User: The target is a bacterial Antitoxin SocA-like Panacea domain-containing protein: MKAMDVAARIINRCIDMNNPISNLKLQKILYFINMHYLVNRQKHLIDGELFEAWQYGPVIEEVYNKYAVFVANPIKVRDIRANIEHFPQDDANMLYNFIDKAANVPSWQLVEFSHARGGAWDRVYRDGVGAHEIIPNVFIEEEARSIRERQ

The starting design is a 90-residue minibinder: MSEGLDPEERRAFRRLVFRAMRKLARRFLRELRSGKEPPEELKERYLRAFVERYGPEYGEVVRFQLSEYIANPSLKIPTEEDFLRLVRGE

Predicted starting complex, target first:
């Protein structure tokens, strides 16, 4: 799925659940929903767009720029893209369950988890040296494998 | 804080900051719930104190988080293990 389509599904779901989210939390849920799909399906949910290593964790710049107008405020405007592009039918319940639970995690906690030592973001950001650089998908895949194996 | 910190010192600083955010979150929610201060004044007071002690580097994350608690004071702070279970679909 395109990152904008996944973002639209996240935003609209959070509105429907009376828990609208900020742009910062949206970016963290984009990263971790893709990680969740990698762990459980061994493929990326977000296809063709790459995460960048920003100070407060992984970001997809196009999605960030679309919602920057809200600043720190919850996004309360529904996105009609969610009426066109849907989650894979066999995975929709799993993905919506993840959204509902992740939206209840405080944003700073999601930021901290995205900074995991030796994780994909940490390997690129390198304490600011790699700020705004692309996070290779292979690094995200390696982090997903590590999370799966720690059971 | 000196921007000349080596990589291990910067990692230790980040750990210190996130630990401080956990403590700050518990305090802020307690005071917010007491109703003794208007929420926006409480937020600016906490933000100012944080930035004064730890510098501006994570100040935006704190601002986002305090605004989020005002909007939804029932948010839960998971353990790292609780979060990893969530990512695994458990």
């Amino acid at each position: 799925m395109k990152a904008m389509d996944v973002a639209a599904r996240i935003i609209n779901r959070c509105i429907d659940m009376n828990n609208p989210i900020s742009n910062l939390k949206l970016q963290k849920i984009l990263y971790f929903i893709n990680m969740h799909y990698l762990v459980n399906r061994q493929k990326h949910l977000i296809d063709g767009e790459l995460f960048e290593a920003w100070q407060y964790g992984p970001v997809i710049e196009e999605v960030y720029n679309k919602y920057a107008v809200f600043v720190a405020n919850p996004i309360k405007v529904r996105d009609i893209r969610a009426n066109i592009e849907h989650f894979p039918q066999d995975d929709a319940n799993m993905l919506y369950n993840f959204i509902d639970k992740a939206a209840n995690v405080p944003s700073w906690q999601l930021v901290e988890f995205s900074h995991a030592r030796g994780g994909a973001w940490d390997r690129v950001y390198r304490d600011g040296v790699g700020a705004h650089e692309i996070i290779p998908n292979v690094f995200i895949e390696e982090e997903a494998r590590s999370i799966r194996e720690r059971q | 804080m000196s921007e000349g910190l080596d990589p291990e010192e910067r990692r230790a600083f980040r750990r210190l900051v996130f630990r401080a955010m956990r403590k700050l979150a518990r305090r802020f929610l307690r005071e917010l719930r007491s109703g003794k201060e208007p929420p926006e004044e409480l937020k600016e007071r906490y933000l100012r104190a944080f930035v004064e002690r730890y510098g501006p580097e994570y100040g935006e994350v704190v601002r986002f988080q305090l605004s989020e608690y005002i909007a939804n004071p029932s948010l839960k702070i998971p353990t790292e293990e609780d979060f990893l279970r969530l990512v695994r679909g458990e």

Where do they meet?

Model: Binder helix 1 lies against target W108, E112, H115 and D127. Helix 3 spans target L24, K25, S107 and W108, and a loop leads to helix 4, which covers a hydrophobic patch including target F32, F98, F113 and I147. All structures here, and all verdicts on whether binding rises, falls or holds, are computed rather than measured.

User: In the first round, do the binder substitutions R10K, Y69R and E80A do anything to binding at all?

Model: Not really, they are predicted to be neutral, so the starting design remains the parent sequence. In helix 1, K10 still touches target D127 but loses arginine's hydrogen bond to its backbone. In helix 3, R69 gives up tyrosine's hydrogen bond to target W108, and in helix 4, A80 only grazes target F113. Binder Q65 also loses its hydrogen bonds to the target backbone, suggesting these are dispensable.

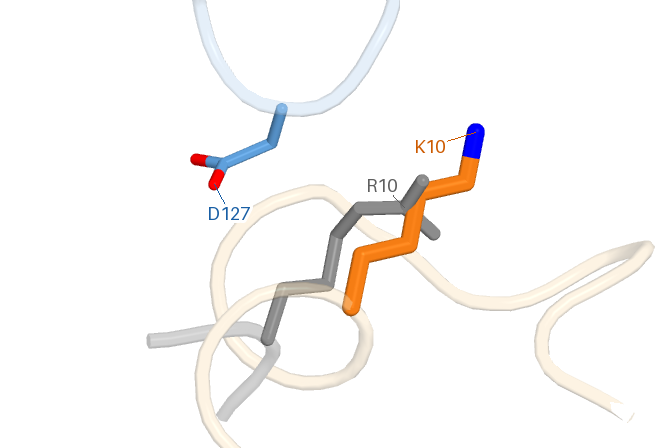
R10K beside target D127, with the old side chain gray, the new one orange and the target blue. In every panel, a dashed line is a polar contact in that particular model; the description keeps to bonds found in a majority of the models.

User: Would E68Y, K76H and G89N be a step backward for this binder?

Model: Yes, predicted binding worsens sharply. In helix 3, E68 forms a salt bridge with target K25 and hydrogen-bonds to S107, whereas tyrosine turns to target N19 and N104. In the binder's loops, H76 loses a faint contact and N89 settles against target H36 and M94. Losing the charge pair is a plausible cause, though it is not isolated.

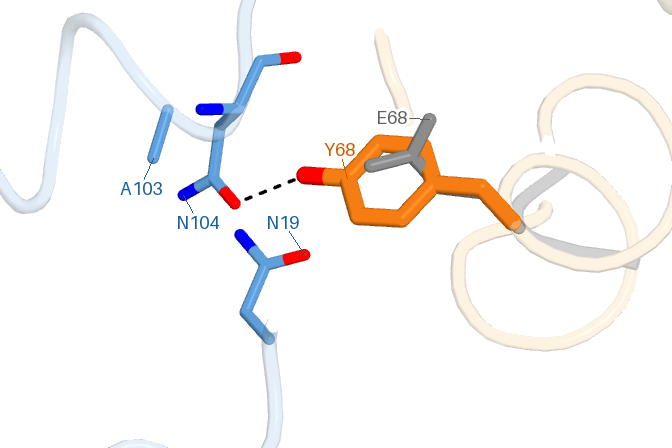
E68Y near target N19, A103 and N104, with the old binder laid onto the new pose.

User: Any binding benefit from L84R?

Model: No predicted benefit, and no harm. Both residues at this helix 4 position rest against target I147, so arginine's aliphatic stem probably stands in for leucine.

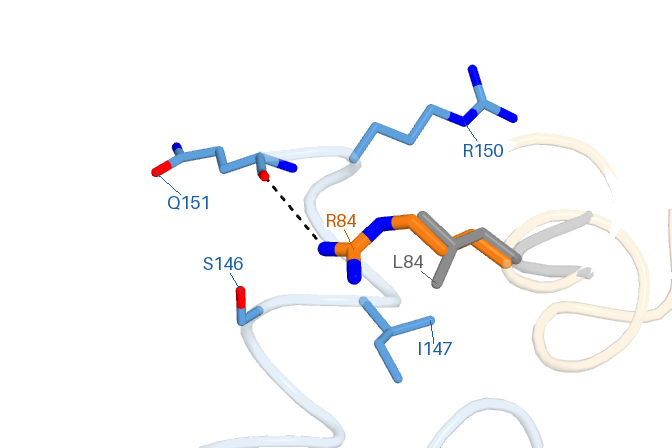
L84R with target S146, I147, R150 and Q151.

User: Do R10W and F18Y cost us anything in binding to the target?

Model: No cost; modelled binding holds. In helix 1, W10 touches target D127 without the former hydrogen bond. Y18 keeps the ring against target W108, E112 and H115, trading contact with V111 for a hydrogen bond to H115.

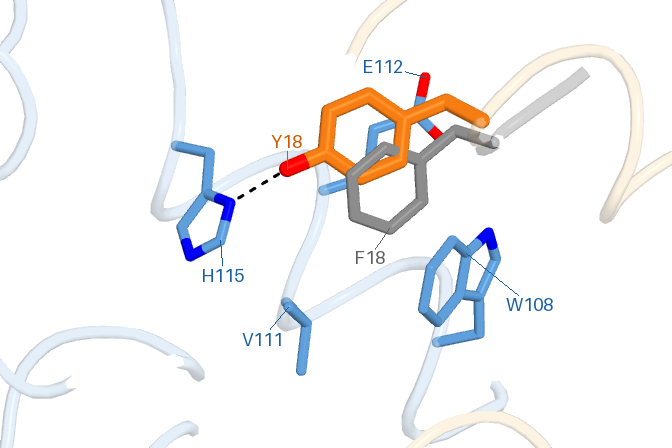
F18Y among target W108, V111, E112 and H115.

User: Compare the Q65Y, E68M, R88N variant with the parent sequence: which binds more tightly?

Model: The parent sequence, by a wide predicted margin. The variant cannot be placed reliably on the target, so its contacts are unknown. In the parent sequence, Q65 hydrogen-bonds to the target backbone at S107 and W108, E68 pairs with target K25, and R88 in helix 4 bonds to the backbone of target I147. Any of these changes could contribute.

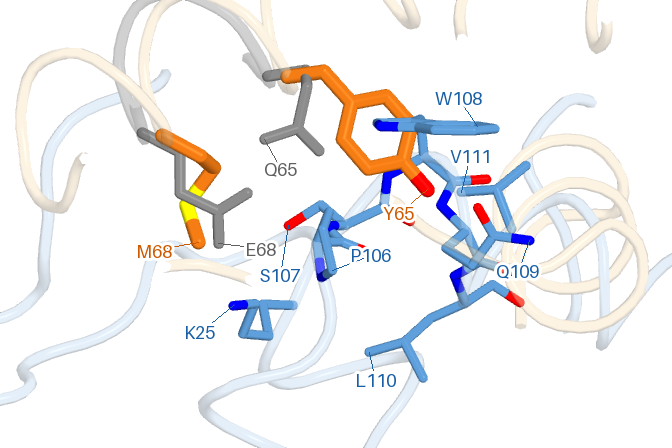
E68M and Q65Y laid onto the earlier design's pose, near target K25, S107 and W108.

User: Good or bad for binding: R11E with F18W?

Model: Neither, according to the prediction. In helix 1, position 11 exchanges one like-charge neighbour, target R117, for others, D122 and D127. W18 meets the same target residues as phenylalanine, suggesting room for various aromatic rings.

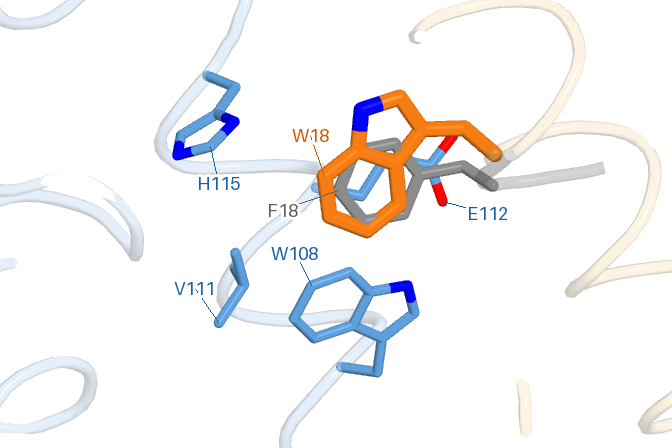
F18W with target W108, V111, E112 and H115.

User: Do E57T, F83Q and R88H do anything to binding?

Model: Yes, they are predicted to weaken it greatly. In helix 4, F83 nestles among target F32, L110 and F113, while glutamine keeps only F113. H88 loses arginine's contacts with target V39 and N40. In helix 3, T57 still bonds to target Q55 through its backbone and adds Y56. A polar amide probably suits the hydrophobic patch poorly, but the other substitutions may share the blame.

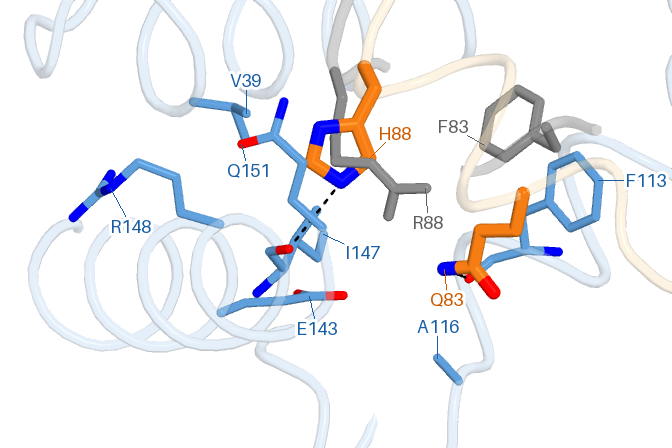
R88H and F83Q with target V39, F113, I147 and Q151.

User: Would F64Y with N72Q be a step backward?

Model: No, the prediction is more like standing still. In helix 3, Y64 keeps target L24 and A72, loses S22 and hydrogen-bonds to the V71 backbone. In the following loop, Q72 loses asparagine's hydrogen bond to target N19. Gains and losses may cancel.

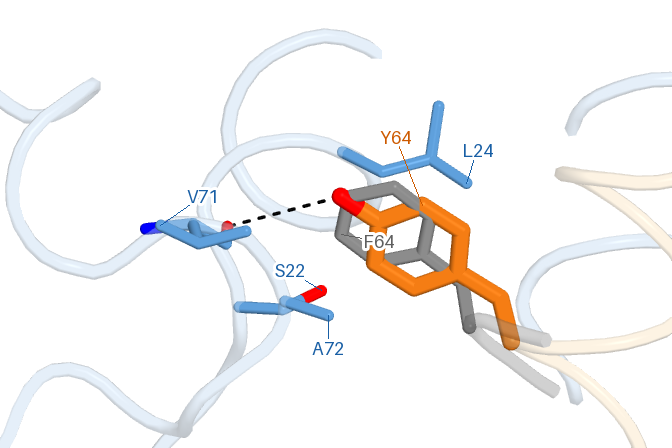
F64Y among target S22, L24, V71 and A72.

User: Any benefit from E57D alone?

Model: Neither benefit nor harm is predicted. Aspartate keeps the charge and the bond to target Q55, adding one to Y56. Both use the binder's backbone, which may explain why a shorter side chain is tolerated.

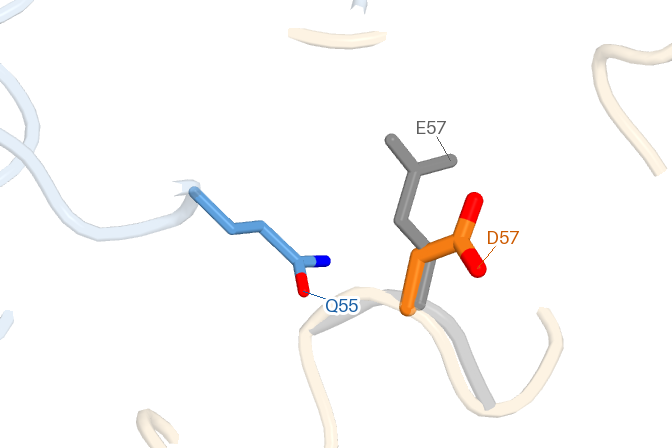
E57D beside target Q55.

User: Do R22I, E57L and V87I cost us anything?

Model: Yes, some predicted binding is lost. In helix 1, I22 still touches target W108 but cannot form arginine's salt bridge with E112. L57 retains backbone bonding but drops the charge. In helix 4, I87 adds target F32 and F98 to valine's contacts. The lost charges may outweigh that extra packing.

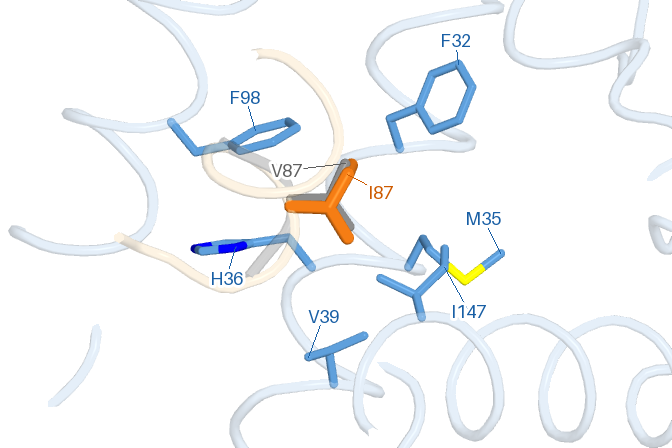
V87I among target F32, M35, H36, F98 and I147.

User: Which binds more tightly, the Y58W, K76P, L86I variant or the parent sequence?

Model: The variant is predicted to, and it becomes the parent sequence. In helix 3, Y58 only brushes target H115, whereas the larger tryptophan lies against both Y56 and H115. P76 firms up a faint contact with target N104 and may stiffen the loop. In helix 4, I86 keeps target F98 and K101 but loses A102. The credit cannot be divided among them.

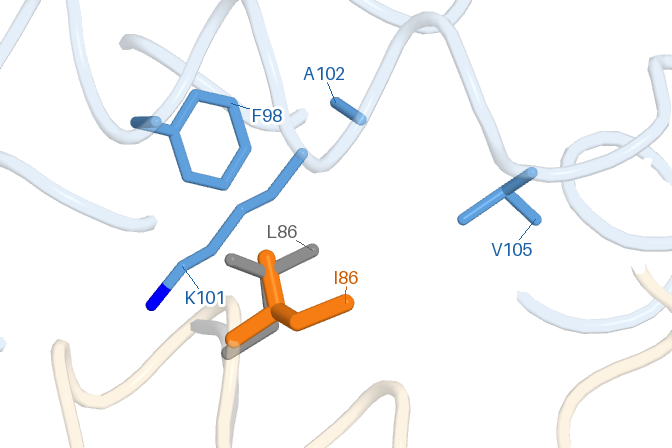
L86I with target F98, K101, A102 and V105.

User: Good or bad for binding: E57Y with L75E?

Model: Bad, with a large predicted loss. Y57 leans on target Q55 instead of hydrogen-bonding to it. In the loop, L75 rests on target N104, while glutamate shifts to P106. Placing a charge against proline's nonpolar ring could be costly, as could removing the acid at binder position 57.

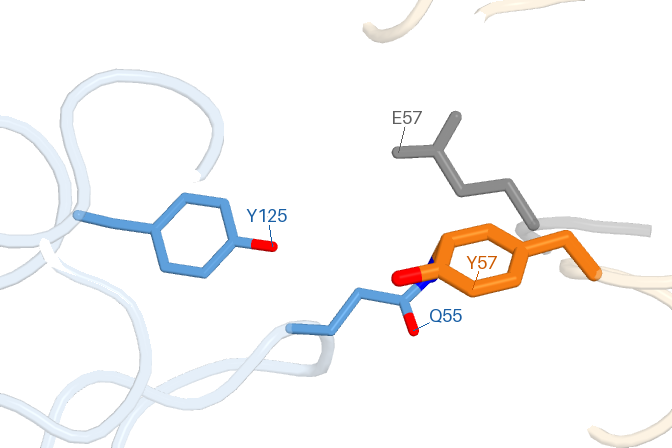
E57Y near target Q55 and Y125.

User: Does P78L do anything to binding at all?

Model: Yes, it strengthens predicted binding and joins the parent sequence. Like proline, leucine at this loop position touches target V105 and bonds through its backbone to Q109, though it no longer packs against Q109. The contacts do not explain the gain.

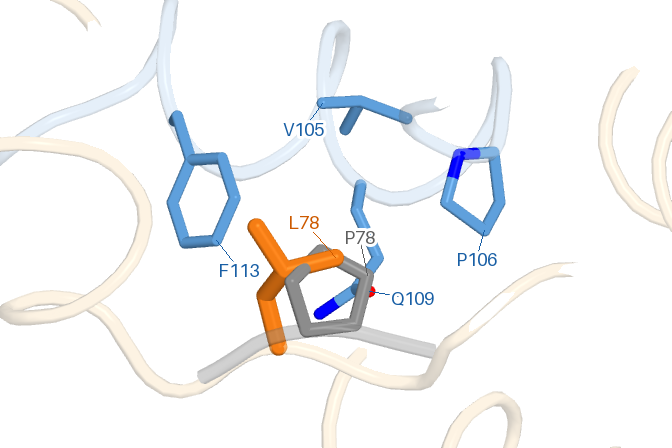
P78L with target V105, P106, Q109 and F113.

User: Would F64E with Q65A be a step backward?

Model: No, a predicted step forward, and both enter the parent sequence. F64 lies against target S22, L24 and A72; glutamate keeps L24 and hydrogen-bonds to S22 and S107. By this round Q65 merely touches target W108, as alanine also does. Serines are good partners for a carboxylate, but neither substitution is tested alone.

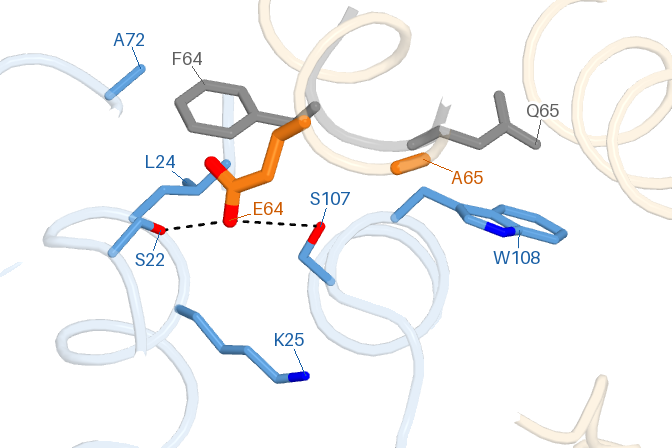
F64E and Q65A near target S22, L24, S107 and W108.

User: Any binding benefit from R11T, E60H and E64L?

Model: No benefit and no harm in the prediction, so the parent sequence stays. T11 replaces salt bridges to target D122 and D127 with a hydrogen bond to D127. In helix 3, H60 largely loses glutamate's contact with target Y56. L64 touches target S22, L24 and S107 without hydrogen bonds, suggesting that those of E64 are not essential.

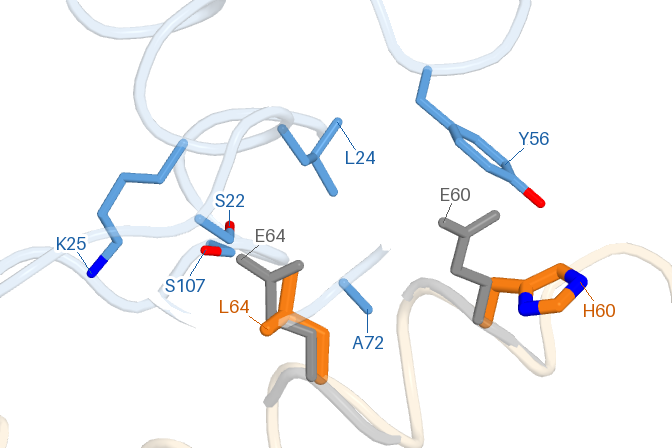
E64L and E60H near target S22, L24, Y56 and S107.

User: Which design is best overall?

Model: The one carrying Y58W, F64E, Q65A, K76P, P78L and L86I, with a confidently modelled interface and far better predicted binding than the start: MSEGLDPEERRAFRRLVFRAMRKLARRFLRELRSGKEPPEELKERYLRAFVERYGPEWGEVVREALSEYIANPSLPILTEEDFLRIVRGE

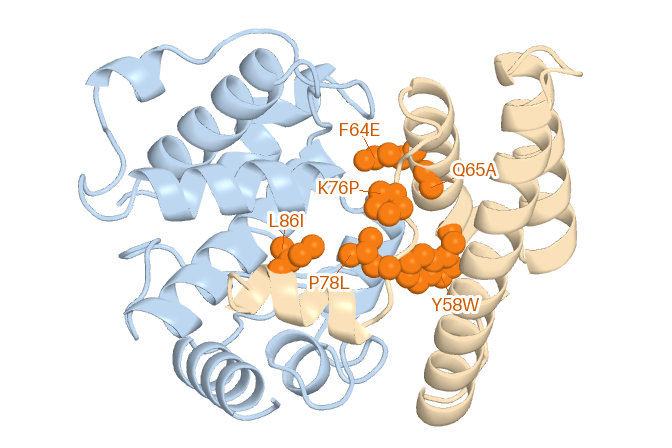
The whole final complex, with the target pale blue, the binder pale orange and side chains that differ from the start as orange spheres.

User: What does this target want from a binder?

Model: The predictions favor hydrophobic side chains at binder positions 83, 86 and 87, covering target F32, M35, F98 and F113. They also favor binder L78 beside target V105, the only gain traced to a single substitution. Grouped substitutions point to a large aromatic at 58 against target Y56 and H115, an acid at 68 for target K25, and arginine at 22 for target E112.

There appears to be latitude elsewhere on the binder: 18 accepts different aromatics, 64 takes aromatic, aliphatic or acidic residues, 65 can be small, and 84 tolerates arginine.

The predictions disfavor variants that remove binder E68, R22 or R88, make 83 polar, put an acid at 75 or take the acid from 57. Each of those changes comes bundled with others, so treat them as cautions rather than proven causes.